Q: The target is a MutT/NUDIX family protein from Planococcaceae.

Target sequence: MEMSNWKGAAGVCINEKNEVLLVLQGVPGEEKKWTVPAGGIEGAETVEQCCTREFFEETGLSVRVIEKLSTRAGEYEDSKVSFEVVYFKVEVTGGEIVLHREDEWIADVAWKPIAEIRELEMTYPDDAELIESLAVQ

Starting minibinder: RKKFIPPINQNILKEADKKLKRGSASADEADMELYKMALRIIKDSETPYLKKMRERLKEQIRKEEEELLKSQ

Here is the predicted structure of the unmutated complex.
């Protein structure tokens, strides 16, 4: 069985109050946890275009990419899936937070204080350190 | 001990689920790869939602492979 490869993007959006925009997400009917908006590349889009598209689809906010922050990668050996997620710093250019009821995976979209990030149940606990590093002193 | 679902699997699964619900008339090569990845990730899941999704993934893959054979 050959390895399948998945690539996506995540957007880290921090406002002037040192709050990060997160989504409460998980398998419908199961416990949901907080994560930065993220998703997989579709079609011929760039990884930056993926980031802005997914951010809008999941939150209702339009954003622009400021800079690349990091890349998280790994493999699920049993499933023969490798993955790569590029994290970008993004900023709001428009829109309003919208919770799409038809999306059974996302239960909430909210600004969360970075000072409280370690208290949140995060899908990717290592994201907390990245987010804290971006707080404005 | 609960089965751990690695974090990236949720985005893969969510993307596959969304495409399944849109009812695409045909999947391109990228969609087929996505469905197969999702199926491999959830093949042993016993949660109700993922069990249904597994069956939908199997059916979608079967349909698309049959359509591909017809186009040859």
């Amino acid at each position: 069985m050959e390895m399948s490869n998945w690539k996506g993007a995540a957007g880290v959006c921090i406002n002037e109050k040192n709050e990060v925009l997160l989504v409460l997400q998980g398998v419908p009917g199961e416990e949901k946890k907080w994560t930065v908006p993220a998703g997989g590349i579709e079609g011929a889009e760039t990884v930056e275009q993926c980031c802005t598209r997914e951010f809008f689809e999941e939150t209702g906010l339009s954003v622009r990419v400021i800079e690349k922050l990091s890349t998280r990668a790994g493999e699920y050996e049993d499933s023969k899936v490798s993955f790569e997620v590029v994290y970008f710093k993004v900023e709001v250019t428009g829109g309003e937070i919208v919770l799409h009821r038809e999306d059974e995976w996302i239960a909430d979209v909210a600004w969360k204080p970075i000072a409280e990030i370690r208290e949140l149940e995060m899908t990717y606990p290592d994201d907390a350190e990245l987010i804290e590093s971006l707080a404005v002193q | 001990r609960k089965k751990f679902i690695p974090p990236i699997n949720q985005n893969i699964l969510k993307e596959a689920d969304k495409k399944l619900k849109r009812g695409s008339a045909s999947a391109d090569e990228a969609d087929m790869e996505l469905y197969k990845m999702a199926l491999r990730i959830i093949k042993d899941s016993e949660t109700p939602y993922l069990k249904k999704m597994r069956e939908r993934l199997k059916e979608q893959i079967r349909k698309e492979e049959e359509e591909l054979l017809k186009s040859q």

A: All structures and binding effects here are computed predictions, not measurements.

Q: The first variant changes lysine 3 to arginine, lysine 19 to methionine and tyrosine 49 to phenylalanine. Loop residue Lys3 has no steady partner, Lys19 in helix 1 grazes target Glu42, and Tyr49 in helix 3 lies against target Val27 and Pro28 and hydrogen-bonds to Glu104. Does binding rise?

A: No, predicted binding stays flat, so the start remains the current lead. Arg3 and Met19 make no lasting contact. Phe49 loses the hydrogen bond but meets target Pro28 and Trp105, perhaps an even trade.

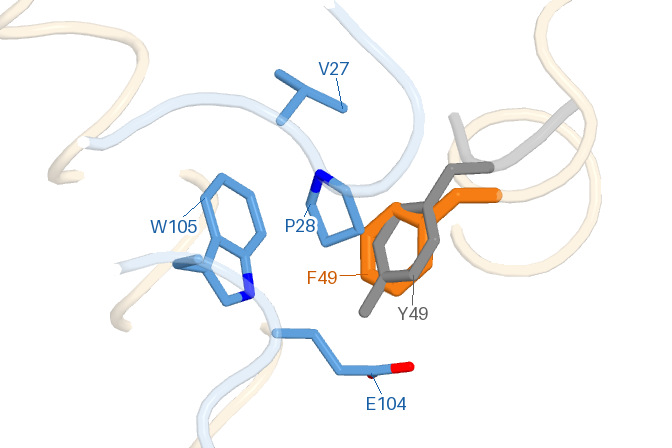
Tyrosine 49 (gray) to phenylalanine (orange), with target Val27, Pro28, Glu104 and Trp105 (blue). These views use one predicted model apiece and draw its polar contacts as dashes; some don't hold up in repeat predictions, and the text doesn't count them.

Q: Imagine phenylalanine 4 to tyrosine in the opening loop, with isoleucine 8 to glutamate and glutamate 15 to histidine in helix 1. Phe4 has no stable contact, Ile8 makes a backbone hydrogen bond with target Tyr124, and Glu15 hydrogen-bonds to target Trp6 near Glu42. How would affinity compare?

A: Predicted affinity is higher, making this the current lead. Tyr4 stays unengaged. Glu8 forms a salt bridge with target Arg72, nestles among Tyr76, Phe83 and Tyr124, and hydrogen-bonds to Tyr124. His15 hydrogen-bonds to target Trp6 and Glu42 and touches Gly40. Adding a charge pair and removing a repulsion may both help, but neither is isolated.

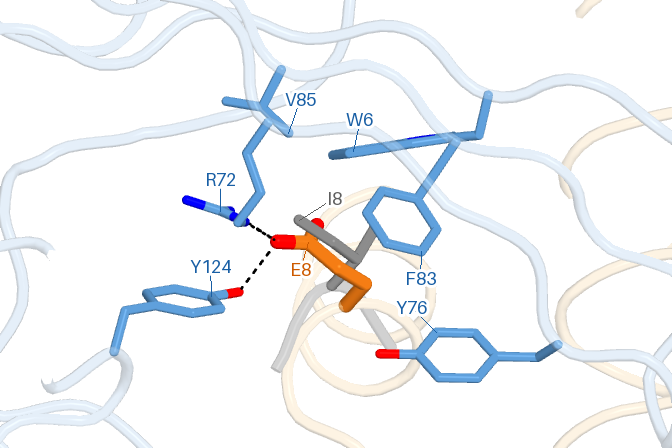
Isoleucine 8 to glutamate, with target Arg72, Tyr76, Phe83 and Tyr124.

Q: Binder Arg22, in helix 1, forms salt bridges with target Glu42 and Glu57. Is binding better or worse with arginine 22 to isoleucine?

A: Most likely neither, by the prediction, so the lead stands. Ile22 has no steady contact. The lost bridges may be worth little because water competes for those charges.

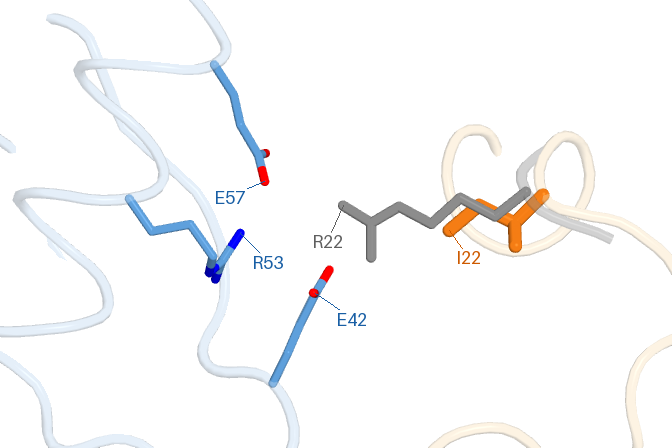
Arginine 22 to isoleucine, with target Glu42, Arg53 and Glu57.

Q: Binder Pro7, early in helix 1, rests against target Thr123 and Tyr124. Would you keep or drop proline 7 to arginine?

A: Either way, modelled binding doesn't shift, and proline stays. Arg7 keeps those contacts, hydrogen-bonds to target Thr35 and Tyr87, and pairs with Asp127. Repulsion from target Arg72 may cancel the gains.

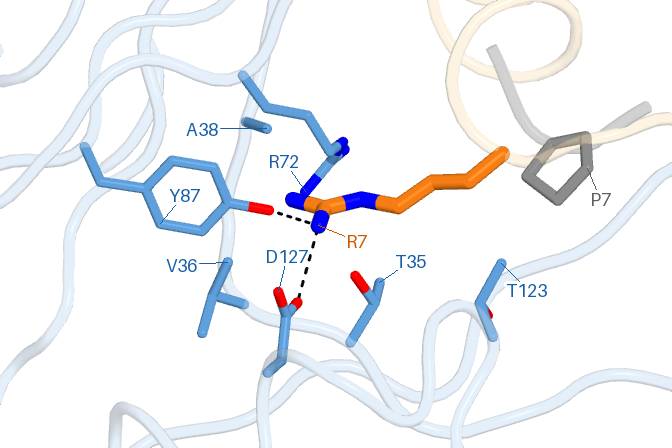
Proline 7 to arginine, with target Thr35, Arg72, Tyr87 and Asp127.

Q: Binder His15 touches target Gly40 and hydrogen-bonds to Trp6 and Glu42. Does binding rise after histidine 15 to serine?

A: No, it is predicted to stay flat, so histidine remains. Ser15 only brushes target Trp6 and Gly40. New links elsewhere, including binder Lys18 to target Glu42, may compensate.

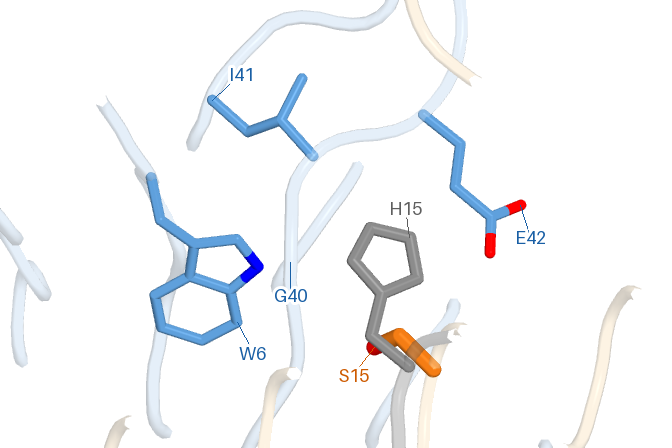
Histidine 15 to serine, with target Trp6, Gly40 and Glu42.

Q: Picture glutamate 8 to aspartate, glutamine 10 to glutamate and lysine 18 to glutamate, all in helix 1. Glu8 pairs with target Arg72, Gln10 touches target Val27, and Lys18 bridges target Glu54 and Glu57. How does affinity compare?

A: Computed affinity is far lower, and the variant is dropped. The shorter Asp8 keeps its aromatic neighbours but loses the salt bridge, and Glu10 makes only glancing contacts. Glu18 faces target Glu42, Glu54, Glu57 and Asp103. Repulsion from that acidic patch is a plausible cause, though all three substitutions could contribute.

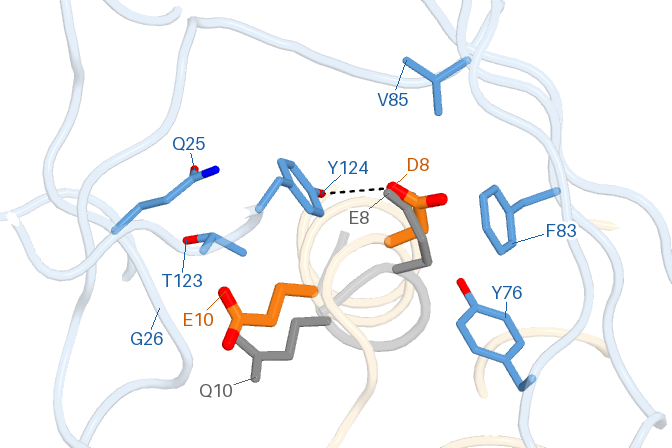
Glutamate 8 to aspartate and glutamine 10 to glutamate, with target Gln25, Tyr76, Phe83 and Tyr124.

Q: Take aspartate 17 to asparagine, lysine 18 to arginine and leucine 50 to arginine. Asp17 in helix 1 hydrogen-bonds to target Trp105, Lys18 meets the acidic patch, and Leu50 in helix 3 touches target Val27. Better or worse?

A: Neither is expected, so the lead holds. Asn17 only skims target Trp105, while Arg18 pairs with target Glu54, Glu58 and Asp103, and Arg50 with target Glu30. Either positive side chain seems to suit position 18.

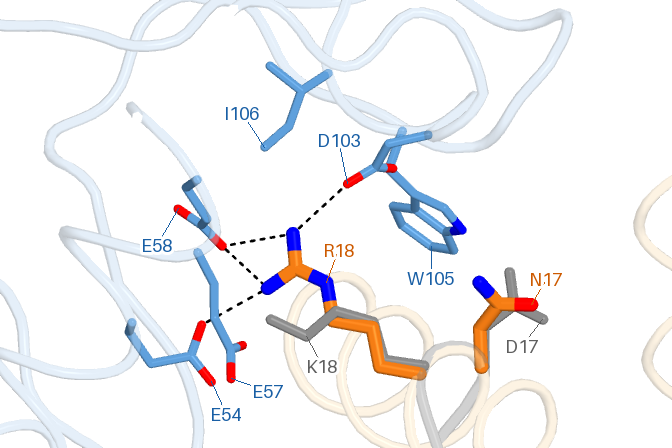
Lysine 18 to arginine and aspartate 17 to asparagine, with target Glu54, Glu58, Asp103 and Trp105.

Q: Binder Glu8 engages target Arg72, Tyr76, Phe83 and Tyr124. Would you keep the reversal, glutamate 8 to isoleucine?

A: It makes little difference to predicted binding, and glutamate stays. Ile8 loses the salt bridge but still lies against target Tyr76 and Phe83. Nonpolar contact apparently serves about as well here.

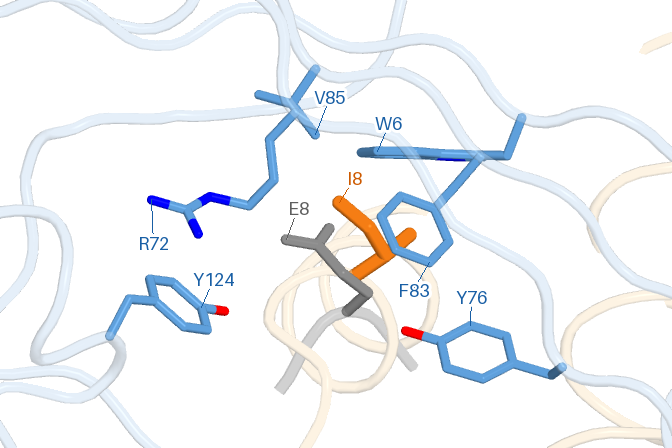
Glutamate 8 to isoleucine, with target Arg72, Tyr76, Phe83 and Tyr124.

Q: In the current lead, Tyr49 leans on target Pro28 and Glu104. Does tyrosine 49 to glycine raise binding?

A: No, computed binding is level, and tyrosine is retained. Gly49 scarcely reaches target Pro28, which suggests the ring contributes little.

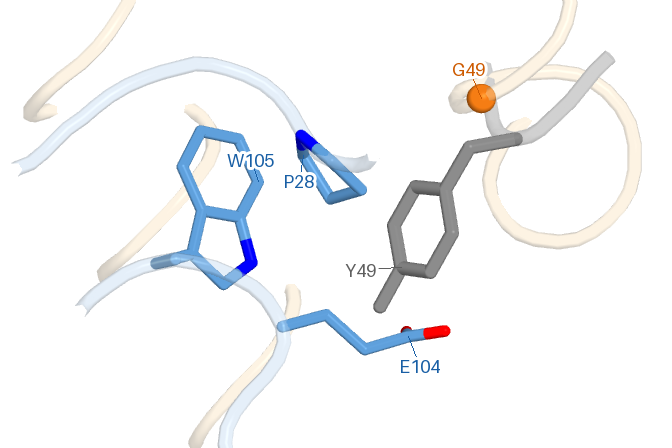
Tyrosine 49 to glycine, with target Pro28, Glu104 and Trp105.

Q: Imagine isoleucine 12 to leucine and leucine 13 to methionine in helix 1, plus glutamate 33 to histidine in helix 2. The originals contact target Trp6, Trp105 and Ser4, respectively. Where would affinity stand?

A: Predicted affinity is comparable, leaving the lead unchanged. Leu12 and Met13 meet the same tryptophans, probably because they are similarly hydrophobic. His33 gives up a hydrogen bond to target Ser4 without evident cost.

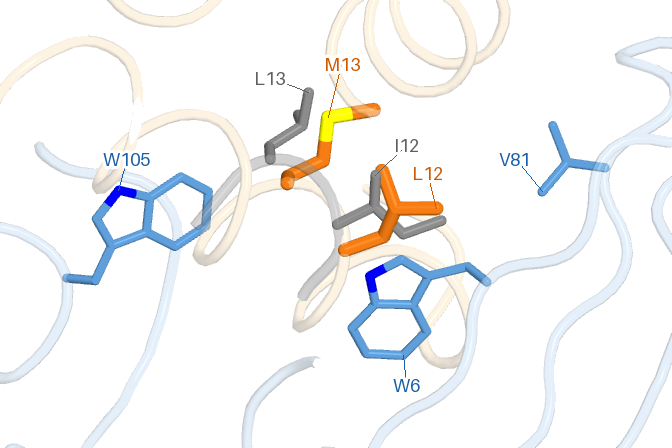
Isoleucine 12 to leucine and leucine 13 to methionine, with target Trp6, Val81 and Trp105.

Q: Now combine isoleucine 12 to leucine, aspartate 17 to asparagine and methionine 37 to phenylalanine. Ile12 touches target Trp6, Asp17 bonds to target Trp105, and Met37 in helix 2 covers target Ser4, Asn5, Trp6 and Val81. Is binding worse or better?

A: Worse, according to the prediction, so none is adopted. Leu12 keeps its contact, Asn17 loses its hydrogen bond, and Phe37 reaches only target Ser4 and Val81. The first two substitutions appeared in neutral variants, so the rigid ring may fit less well than flexible methionine, though it is not tested alone.

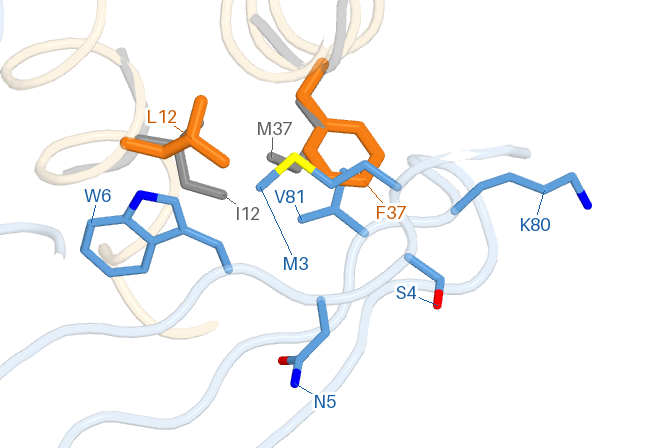
Methionine 37 to phenylalanine and isoleucine 12 to leucine, with target Ser4, Asn5, Trp6 and Val81.

Q: Consider glutamate 8 to tryptophan, leucine 13 to tryptophan and lysine 19 to asparagine. Glu8 sits by target Arg72 and the aromatic cluster, Leu13 touches target Trp105, and Lys19 grazes target Glu42. Keep or drop?

A: Either way, expected binding holds steady, and the lead stays. Trp8 loses the salt bridge but spreads across target Trp6, Ala38, Phe83, Val85, Tyr87 and Tyr124. Trp13 adds target Val27, while Asn19 remains marginal. There seems to be room for bulk, but no net reward.

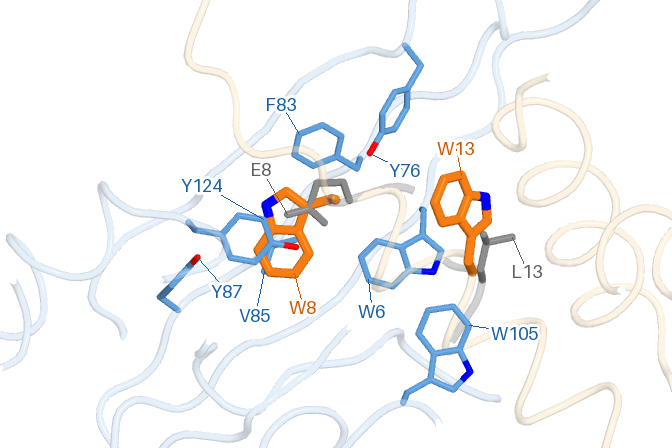
Glutamate 8 and leucine 13 to tryptophan, with target Trp6, Phe83, Trp105 and Tyr124.

Q: Does binding rise with glutamate 8 to isoleucine, histidine 15 to serine and leucine 50 to glutamine? Glu8 pairs with target Arg72, His15 bonds to target Trp6 and Glu42, and Leu50 touches target Val27.

A: No, predicted binding falls, and the variant is set aside. Ile8 lies among the aromatics without a salt bridge, Ser15 loses histidine's hydrogen bonds, and Gln50 bonds to target Glu30. Binder Lys14 also loses its bond to the target's Ala38 backbone. The first two substitutions were tolerated singly, so their losses may add up, although Gln50 could share the blame.

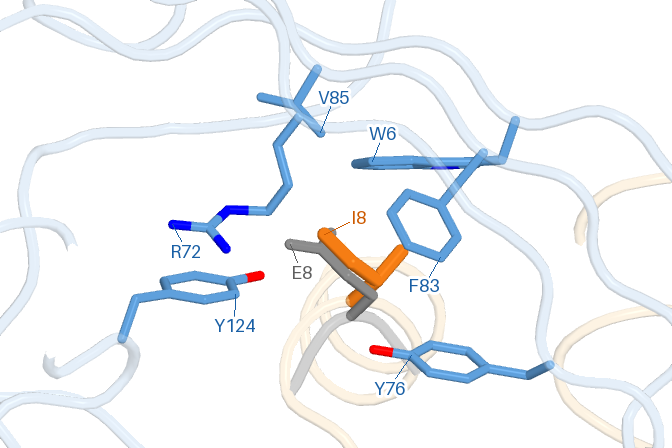
Glutamate 8 to isoleucine, with target Trp6, Arg72, Tyr76, Phe83 and Tyr124.

Q: Binder Lys14, midway along helix 1, hydrogen-bonds to target Gln25 and Ala38, pairs with Glu58 and touches Trp105. How would affinity compare after lysine 14 to proline?

A: It is modelled as roughly unchanged, and lysine stays. Pro14 retains only target Trp105, and binder Asn11 loses its bond to target Gln25. The contacts don't explain this tolerance, especially as proline usually disrupts helices.

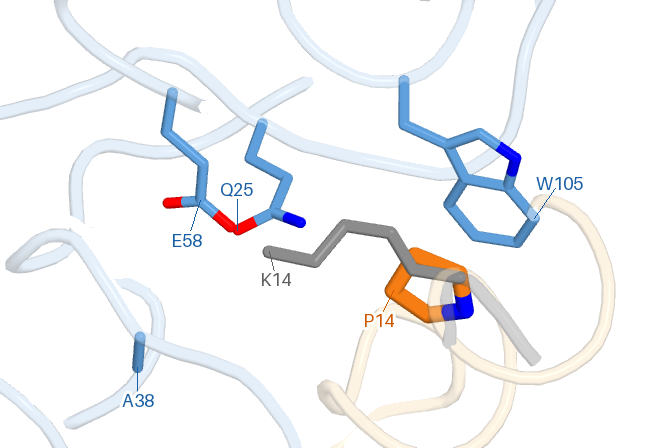
Lysine 14 to proline, with target Gln25, Ala38, Glu58 and Trp105.

Q: What about proline 6 to tryptophan, isoleucine 12 to asparagine and glutamate 33 to leucine? Loop residue Pro6 rests on target Tyr76, Ile12 on target Trp6, and Glu33 hydrogen-bonds to target Ser4. Better or worse?

A: Much worse in the prediction, so the lead is retained. The new tryptophan still meets target Tyr76, and Asn12 target Trp6, but Leu33 hardly reaches target Ser4. Binder Lys14 and His15 lose hydrogen bonds to target Ala38 and Trp6, respectively. Polar asparagine may suit an aromatic surface poorly, or the bulkier loop may shift the helix; these effects aren't separated.

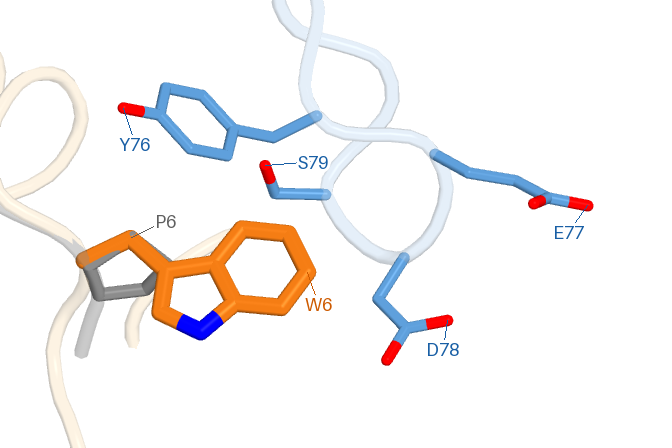
Proline 6 to tryptophan, with target Tyr76, Glu77, Asp78 and Ser79.

Q: Binder Asn11, in helix 1, touches target Trp6 and hydrogen-bonds to Gln25 and Tyr124. Would you keep or drop asparagine 11 to methionine?

A: Keep it; predicted binding improves, and this becomes the current lead. Met11 gives up those hydrogen bonds and settles against target Trp6 and Tyr124. Binder Glu8 and Asn9 gain hydrogen bonds to target Tyr76 and Ser79, respectively. A flexible nonpolar chain probably suits these rings better than an amide, which is costly to remove from water.

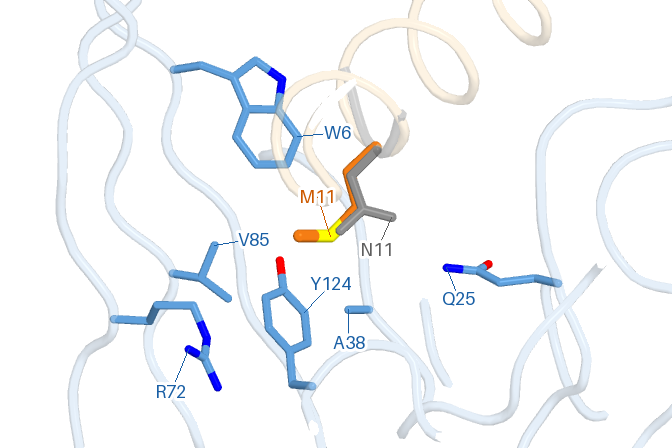
Asparagine 11 to methionine, with target Trp6, Gln25 and Tyr124.

Q: Binder Lys3, in the opening loop, has no lasting contact. Does lysine 3 to arginine raise binding?

A: No, computed binding stays flat, and lysine remains. Arg3 forms a salt bridge with target Asp78, perhaps too exposed or mobile to matter.

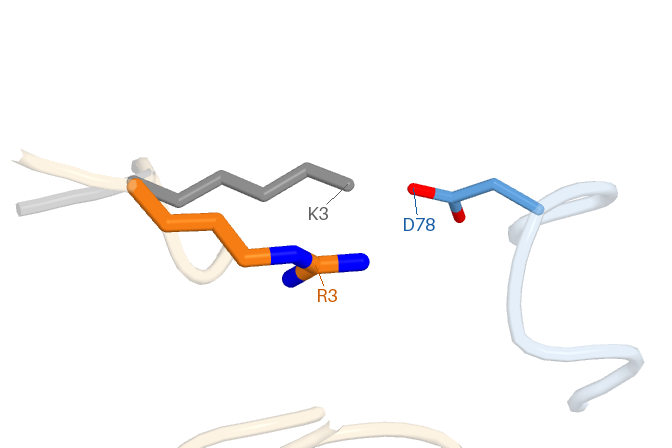
Lysine 3 to arginine, with target Asp78.

Q: Which design is best overall?

A: The predictions favor the one carrying phenylalanine 4 to tyrosine, isoleucine 8 to glutamate, asparagine 11 to methionine and glutamate 15 to histidine. It is expected to bind better than the start, and its interface is modelled with confidence.

Final sequence: RKKYIPPENQMILKHADKKLKRGSASADEADMELYKMALRIIKDSETPYLKKMRERLKEQIRKEEEELLKSQ

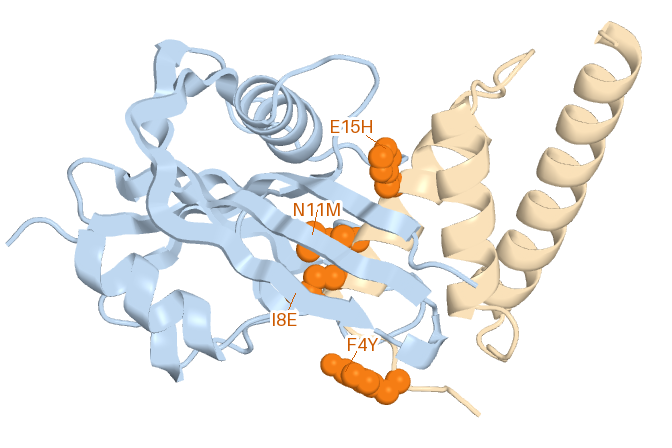
The final complex, with the target pale blue, the binder pale orange and the changed side chains as orange spheres.

Q: What does this target want from a binder?

A: The predictions favor an interface carried mainly by helix 1, with nonpolar side chains against the target's aromatic rings. Binder Met11, against target Trp6 and Tyr124, is the clearest case, and hydrophobic residues also seem to suit positions 12 and 13. Position 8 accepts glutamate, which reaches target Arg72, or a sizeable hydrophobe. Near the target's acidic patch, the favored choices are an uncharged residue at 15 and lysine or arginine at 18. In helix 2, methionine looks preferable at 37.

They argue against negative charge at 18, a polar residue at 12, bulky rings at 6 or 37, and giving up Glu8 and His15 together, though each warning comes from combined substitutions. Extra salt bridges from positions 3 or 7 bring no predicted gain.